The target is a DUF1330 domain-containing protein: MAESKQARCAMTAYIIVEAVLHDPEKFGAYAKVVPDIVAEFGGEYLVLGGEQTPLEGDWGATRLVMHRWPSAEQAKAFWYSDAYEAAKPLRAGTGEFRVMLVDGLKQTPLE

The starting binder is a nanobody, numbered sequentially along its chain: EVQLVESGGGLVKPGGSLRLSCAASGRTLSLYDMAWFRQAPGKEREFVSAISNSGRTYYADSVKGRFTISRDNAKNSLYLQMNSLRAEDTAVYYCAALSPWRPPDDLGGVDYWGQGTLVTVSS

Backbone model:
Amino acid sequence: MAESKQARCAMTAYIIVEAVLHDPEKFGAYAKVVPDIVAEFGGEYLVLGGEQTPLEGDWGATRLVMHRWPSAEQAKAFWYSDAYEAAKPLRAGTGEFRVMLVDGLKQTPLE
Amino acid sequence: EVQLVESGGGLVKPGGSLRLSCAASGRTLSLYDMAWFRQAPGKEREFVSAISNSGRTYYADSVKGRFTISRDNAKNSLYLQMNSLRAEDTAVYYCAALSPWRPPDDLGGVDYWGQGTLVTVSS
């Protein structure tokens, strides 16, 4: 009973990045190192600057990144890690970034 | 960090076949659109074929119908099957991982290059 509550309360979480890149060449230094850090902390890329088709609204030049994480705690461990904090300055001045962490839906095990 | 290593090059007679392989390490290829380029001696590096991360394939006109690109994400590998080889196919062939962030113009849209494997088509 206690273990089933922890399993039911374990929720995936998502980091969503909206980026407008002004200097994609300089951004490349950040883009080459961060995926290894994400993998080290257990994250999984779902979207990495993929082609976008606006269906409604003006999305401008915004590019999207999405990671899936086993939990919000794991996502925060990545975000505040020494490794990520050392990498974050590599994107300074290369664009405009908005980053958020979003809880996923609760997953109820079948049966 | 991605490292790309090509293999499978060699000497082959016109009309022959070779299969090139590109093994990646350090990161999964499933995140990237991948491509083959080639460079003949004294010439500029040119596009040969690409495969998107969703599996769509693209070919230069000069190789359509003779070359087939494929990927095996489980083995973290990219392949180029080259059939009906001609003397003009002689070149060093390079595996490439394409940038999601830069347009693929002037080769600046390639994030990672392999070291190349030589293909010689000669009688």

Every structure and binding outcome here is computed rather than measured.

True or false: with tryptophan 101 to valine, the binder is predicted to bind less well than its parent, the starting design. True, far less well. In the binder's CDR3 loop, Trp101 rests against target Leu21, Phe27, Leu48, Gly49, Arg63 and Val65. Valine is probably too small to span this largely hydrophobic patch, and the variant cannot be placed reliably.

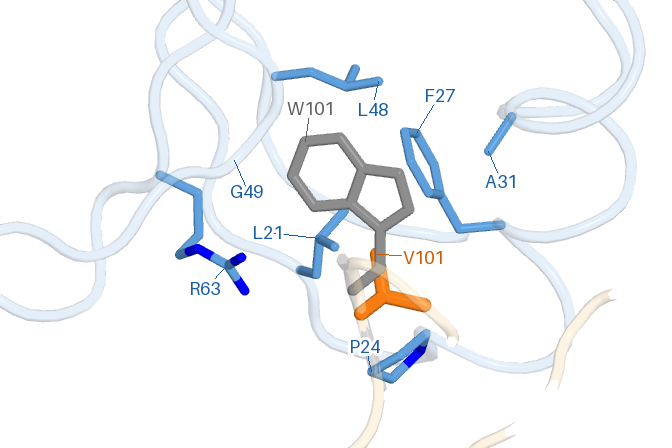
Tryptophan 101 (gray) to valine (orange), overlaid on the parent's pose, with target residues including Phe27 and Leu48 in blue. Only one of the repeated predictions is pictured each time, with dashes for its possible hydrogen bonds; the text counts only contacts that most of the models share.

Does the arginine 27 to valine variant retain, exceed or fall short of the parent's predicted binding? It falls far short. Binder Arg27, in CDR1, forms a salt bridge with target Asp36, hydrogen-bonds to the Lys32 backbone and touches Pro35. Valine's side chain can make neither polar bond, which may explain why no convincing complex emerges.

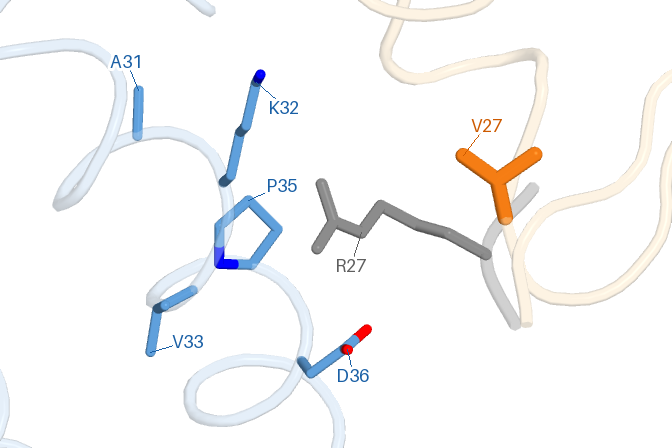
Arginine 27 to valine, with target Lys32, Pro35 and Asp36.

If the binder carried asparagine 53 to aspartate and arginine 102 to valine, would its predicted binding get stronger? No, it would weaken. In the parent, Asn53 in CDR2 has no lasting target contact, and Arg102 in CDR3 only grazes target Pro24 and Glu25. The variant's placement is uncertain, and these sparse contacts do not explain the loss.

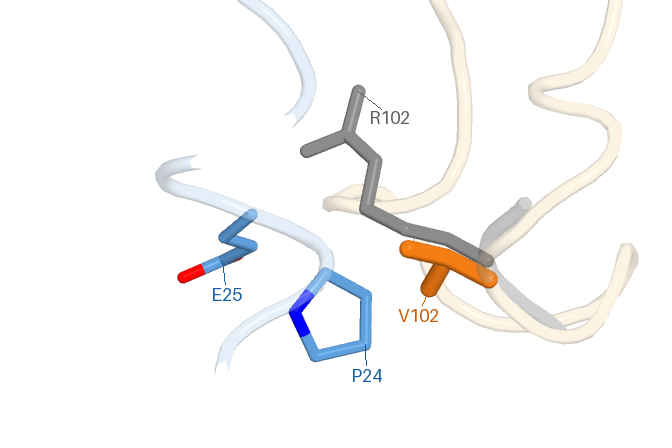
Arginine 102 to valine, with target Pro24 and Glu25.

Do leucine 31 to lysine and proline 100 to aspartate make the modelled association less stable? Yes, much less. Binder Leu31 in CDR1 lies against target Tyr45 and Leu48, while Pro100 in CDR3 touches target Leu48 and makes a backbone hydrogen bond to Arg63. No dependable arrangement is found. Charges probably suit this nonpolar surface poorly, though the trial cannot separate the mutations.

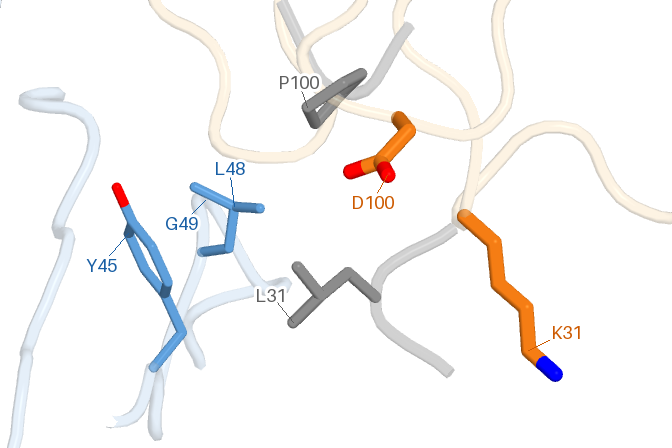
Leucine 31 to lysine and proline 100 to aspartate, with target Tyr45 and Leu48.

Do leucine 98 to isoleucine and proline 103 to alanine weaken or strengthen the predicted association? They strengthen it, and this variant becomes the parent. Neither CDR3 position holds a steady target contact before or after. Elsewhere, binder Leu31 gains contact with target Pro35, and binder Arg56 forms a salt bridge with target Glu51, suggesting an indirect effect through loop shape.

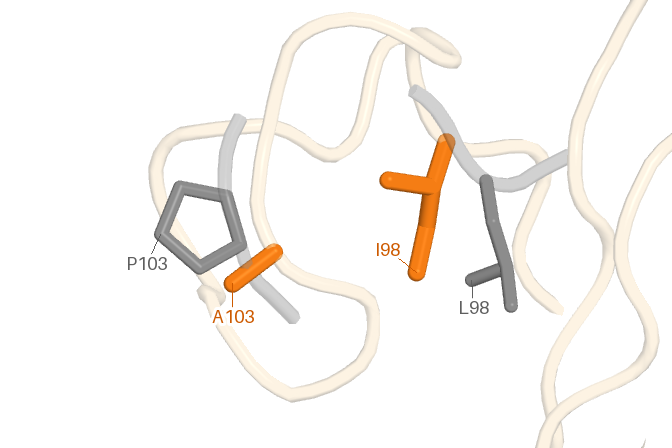
Leucine 98 to isoleucine and proline 103 to alanine, with no target residue close enough to draw.

Is the variant with tyrosine 32 to leucine and asparagine 53 to aspartate expected to bind worse? Yes, far worse. Binder Tyr32 in CDR1 only brushes target Lys32, as binder Asn53 does target Leu48. The variant has no trustworthy placement, and such light contacts leave the size of the drop unexplained.

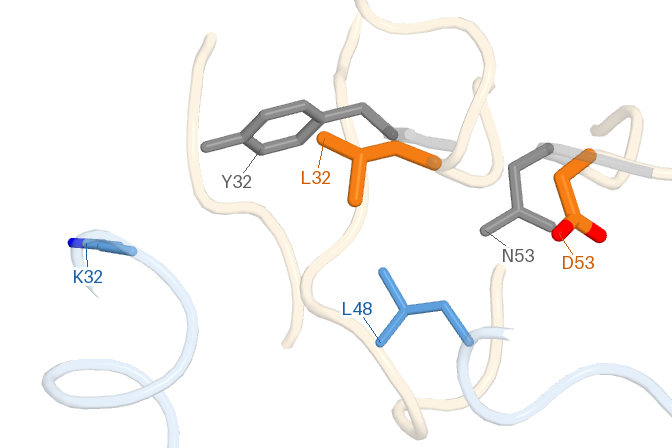
Tyrosine 32 to leucine and asparagine 53 to aspartate, with target Lys32 and Leu48.

True or false: asparagine 53 to methionine with proline 100 to aspartate lowers predicted binding. True, sharply. Binder Asn53 skims target Leu48, while binder Pro100 leans on it and bonds through its backbone to target Arg63. As in the earlier trial with Asp100, no clear binding mode appears. Losing proline's rigid, nonpolar ring is a plausible cause, but neither trial isolates it.

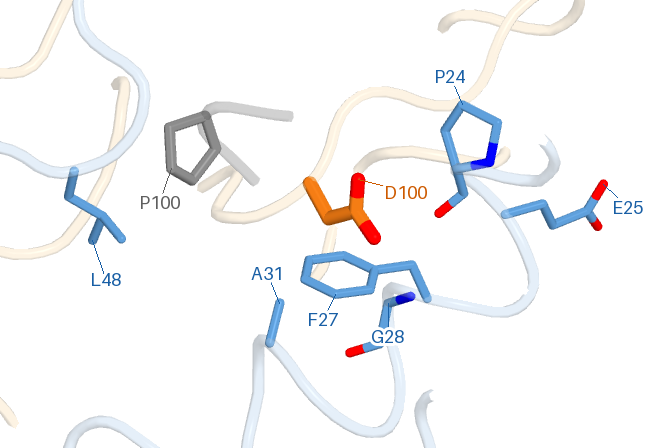
Proline 100 to aspartate, overlaid on the parent's pose, with target Phe27, Ala31 and Leu48.

Does the variant with leucine 29 to isoleucine and serine 30 to arginine retain, exceed or fall short of the parent's computed binding? It exceeds it, and both CDR1 mutations carry forward. Position 29 has no steady target contact either way. Unlike serine, Arg30 reaches the target, forming a salt bridge with Glu44 and a hydrogen bond to the Tyr45 backbone. Binder Asp111 also gains a salt bridge to target Lys32, while binder Tyr112 loses its packing there. The new polar bonds may help, but credit belongs to the pair.

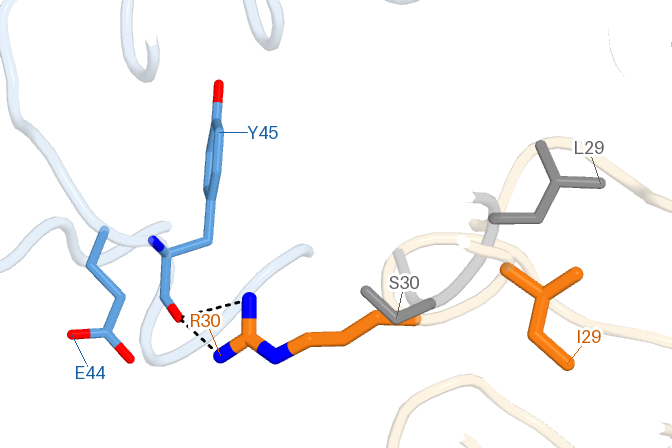
Leucine 29 to isoleucine and serine 30 to arginine, with target Glu44 and Tyr45.

If the binder carried leucine 31 to proline and tyrosine 58 to methionine, would its modelled binding get stronger? No, it would weaken greatly. Binder Leu31 covers target Pro35, Tyr45 and Leu48, and Tyr58 in CDR2 hydrogen-bonds to target Glu51. The variant finds no reliable fit. Proline may distort CDR1, and methionine lacks tyrosine's hydroxyl.

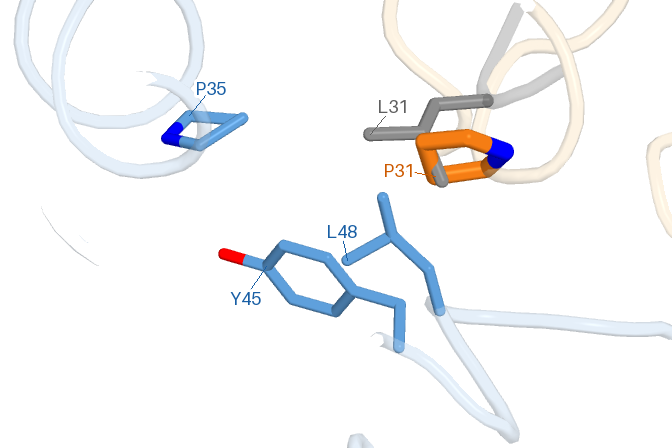
Leucine 31 to proline, with target Pro35, Tyr45 and Leu48.

Do arginine 27 to tyrosine and asparagine 53 to phenylalanine make the predicted association less stable? Yes, by a wide margin. In the parent, Arg27 pairs with target Asp36, and Asn53 now hydrogen-bonds to the backbone of target Leu48. Tyrosine lacks the charge and phenylalanine the amide, so either could contribute, although the variant's position is too uncertain to tell.

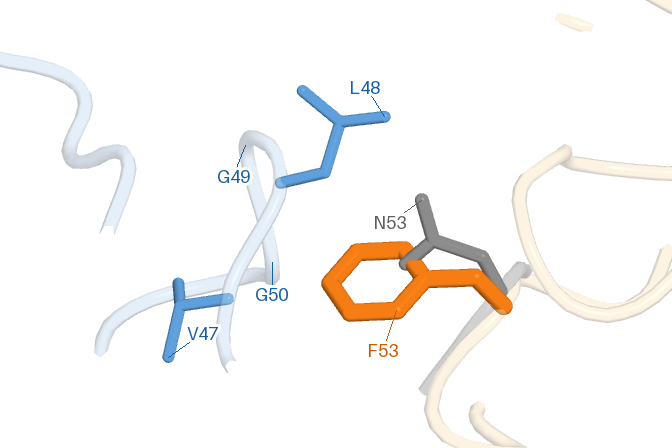
Asparagine 53 to phenylalanine, overlaid on the parent's pose, with target Leu48 and Gly49.

Does aspartate 111 to tryptophan weaken or strengthen the computed association? It strengthens it and joins the parent. Binder Asp111 in CDR3 touches target Lys32 and forms a salt bridge with it, whereas Trp111 lies against both Ala31 and Lys32. A broad ring on this target helix apparently outweighs losing the charge pair and binder Pro100's contact with target Leu48.

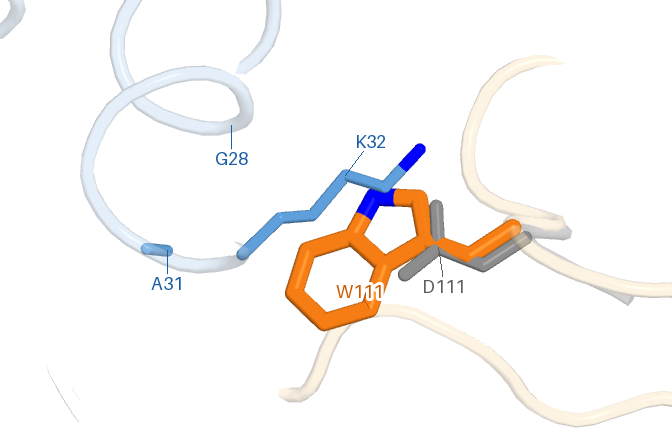
Aspartate 111 to tryptophan, with target Gly28, Ala31 and Lys32.

Is the tyrosine 58 to arginine variant expected to bind worse? No, about equally, so the parent stays. Binder Tyr58's hydrogen bond to target Glu51 disappears, and Arg58 finds no stable partner. Binder Arg56 regains a salt bridge with that glutamate, which may compensate.

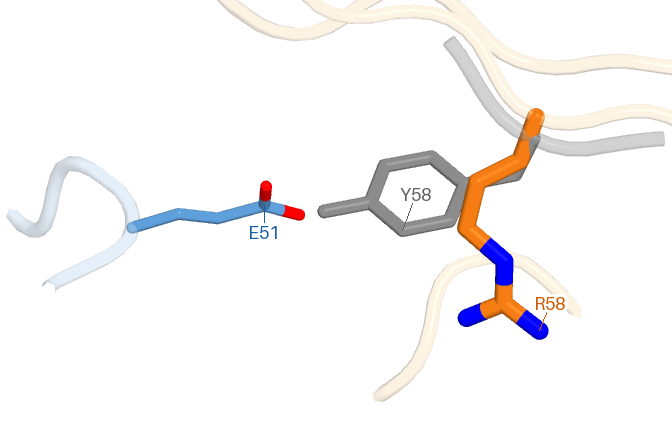
Tyrosine 58 to arginine, with target Glu51.

True or false: with tryptophan 101 to tyrosine, predicted binding drops below the parent's. True, it is weaker. Tyr101 keeps target Leu21, Phe27, Leu48 and Val65, adds Ala31 and a backbone hydrogen bond to Arg63, but no longer packs against Gly49 or Arg63. Despite gains elsewhere, the smaller ring seems to fill the patch less well.

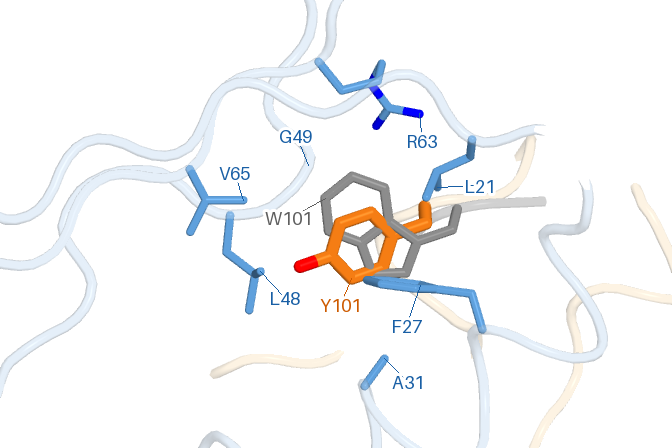
Tryptophan 101 to tyrosine, with target Leu21, Phe27, Leu48 and Val65.

Does the variant with asparagine 53 to methionine and tryptophan 101 to leucine retain, exceed or fall short of the parent's modelled binding? It falls far short. Binder Met53 loses the hydrogen bond to target Leu48's backbone, and of tryptophan's partners Leu101 keeps only target Phe27. An underfilled patch fits the other results at 101, though both mutations may contribute.

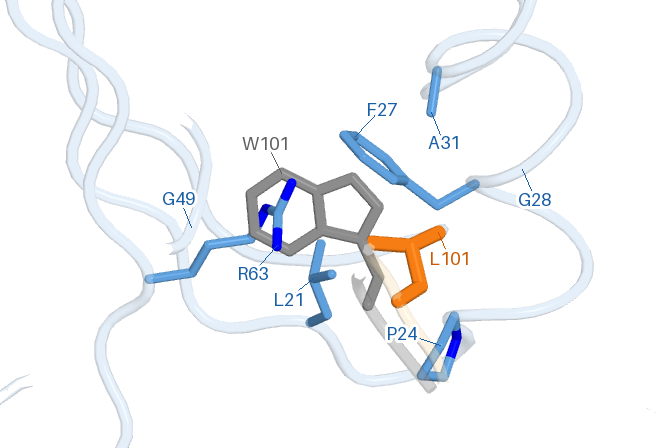
Tryptophan 101 to leucine, with target Leu21, Phe27 and Arg63.

If the binder carried serine 52 to histidine and serine 54 to arginine, would its predicted binding get stronger? No, it would be much weaker. Neither CDR2 serine consistently touches the target, and the variant cannot be positioned with confidence, so contacts offer no explanation. Larger side chains might disturb the loop around Asn53.

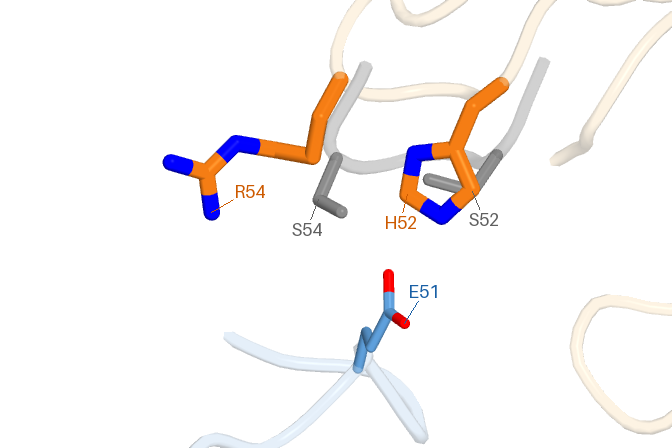
Serine 52 to histidine and serine 54 to arginine, with target Glu51.

Do asparagine 53 to arginine and tyrosine 112 to phenylalanine make the computed association less stable? Yes, far less. Binder Arg53 keeps the hydrogen bond to target Leu48's backbone but brings a positive charge near target Arg63. In CDR3, Phe112 loses tyrosine's faint contact with target Lys32. Repulsion is a plausible cause, though it is not tested alone.

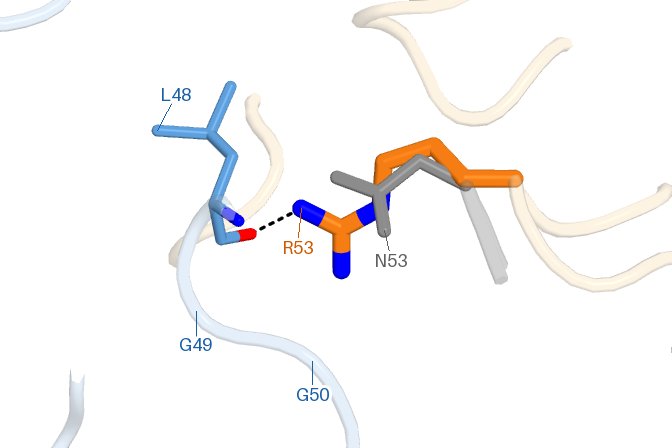
Asparagine 53 to arginine, with target Leu48, Gly49 and Gly50.

Does arginine 102 to leucine weaken or strengthen the predicted association? It strengthens it, and the mutation is kept. Like arginine, binder Leu102 sits against target Pro24 and Glu25, and a compact nonpolar side chain may suit the proline ring better. Binder Arg27 and Tyr112 gain contacts with target Lys32, and binder Arg56 pairs with target Glu51, while binder Arg30 loses its bond to target Tyr45. The benefit may therefore be partly indirect.

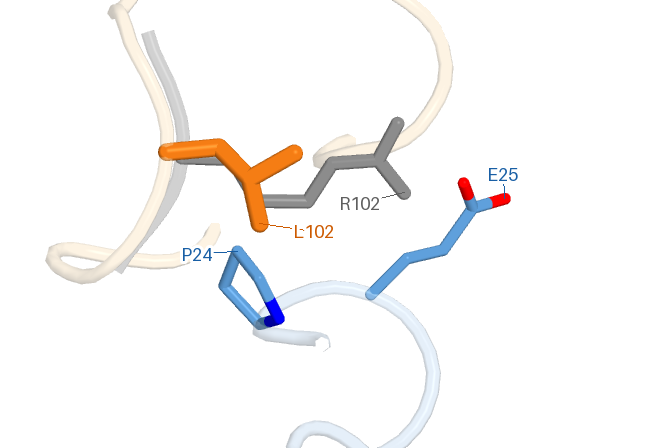
Arginine 102 to leucine, with target Pro24 and Glu25.

The best design overall carries Ile29, Arg30, Ile98, Leu102, Ala103 and Trp111, has a confidently modelled interface and is predicted to bind far better than the start: EVQLVESGGGLVKPGGSLRLSCAASGRTIRLYDMAWFRQAPGKEREFVSAISNSGRTYYADSVKGRFTISRDNAKNSLYLQMNSLRAEDTAVYYCAAISPWLAPDDLGGVWYWGQGTLVTVSS

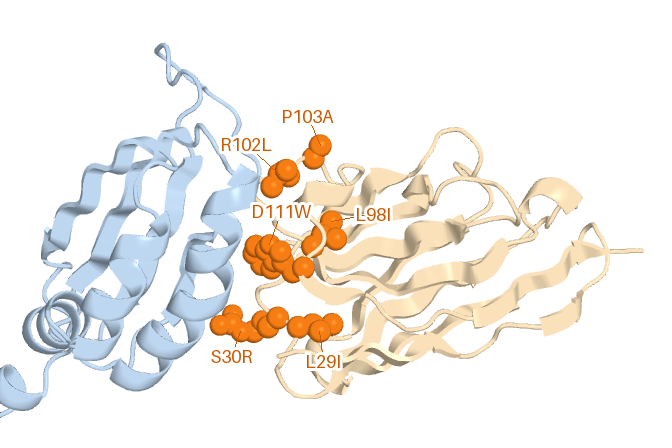
The final complex, with the target pale blue, the binder pale orange and the side chains changed from the start as orange spheres.

The predictions favor a large aromatic at binder position 101, with tryptophan the best tried, to cover the target patch around Leu21, Phe27, Leu48 and Val65. They also favor tryptophan at 111 against target Gly28, Ala31 and Lys32, leucine at 102 against target Pro24 and Glu25, and arginine at 27 to pair with target Asp36.

Paired mutations give less direct support for keeping binder Leu31 on target Pro35, Tyr45 and Leu48, proline at 100, a small neutral hydrogen-bond donor at 53, and serines at 52 and 54. Binder Arg56 and Tyr58 engage target Glu51, though 58 tolerates arginine. Ile29 with Arg30, and Ile98 with Ala103, help as pairs without being among the final interface contacts. The predictions discourage shrinking residue 101 or replacing Arg27 with a neutral residue and, more tentatively, placing lysine or proline at 31, aspartate at 100, or a positive side chain beside target Arg63.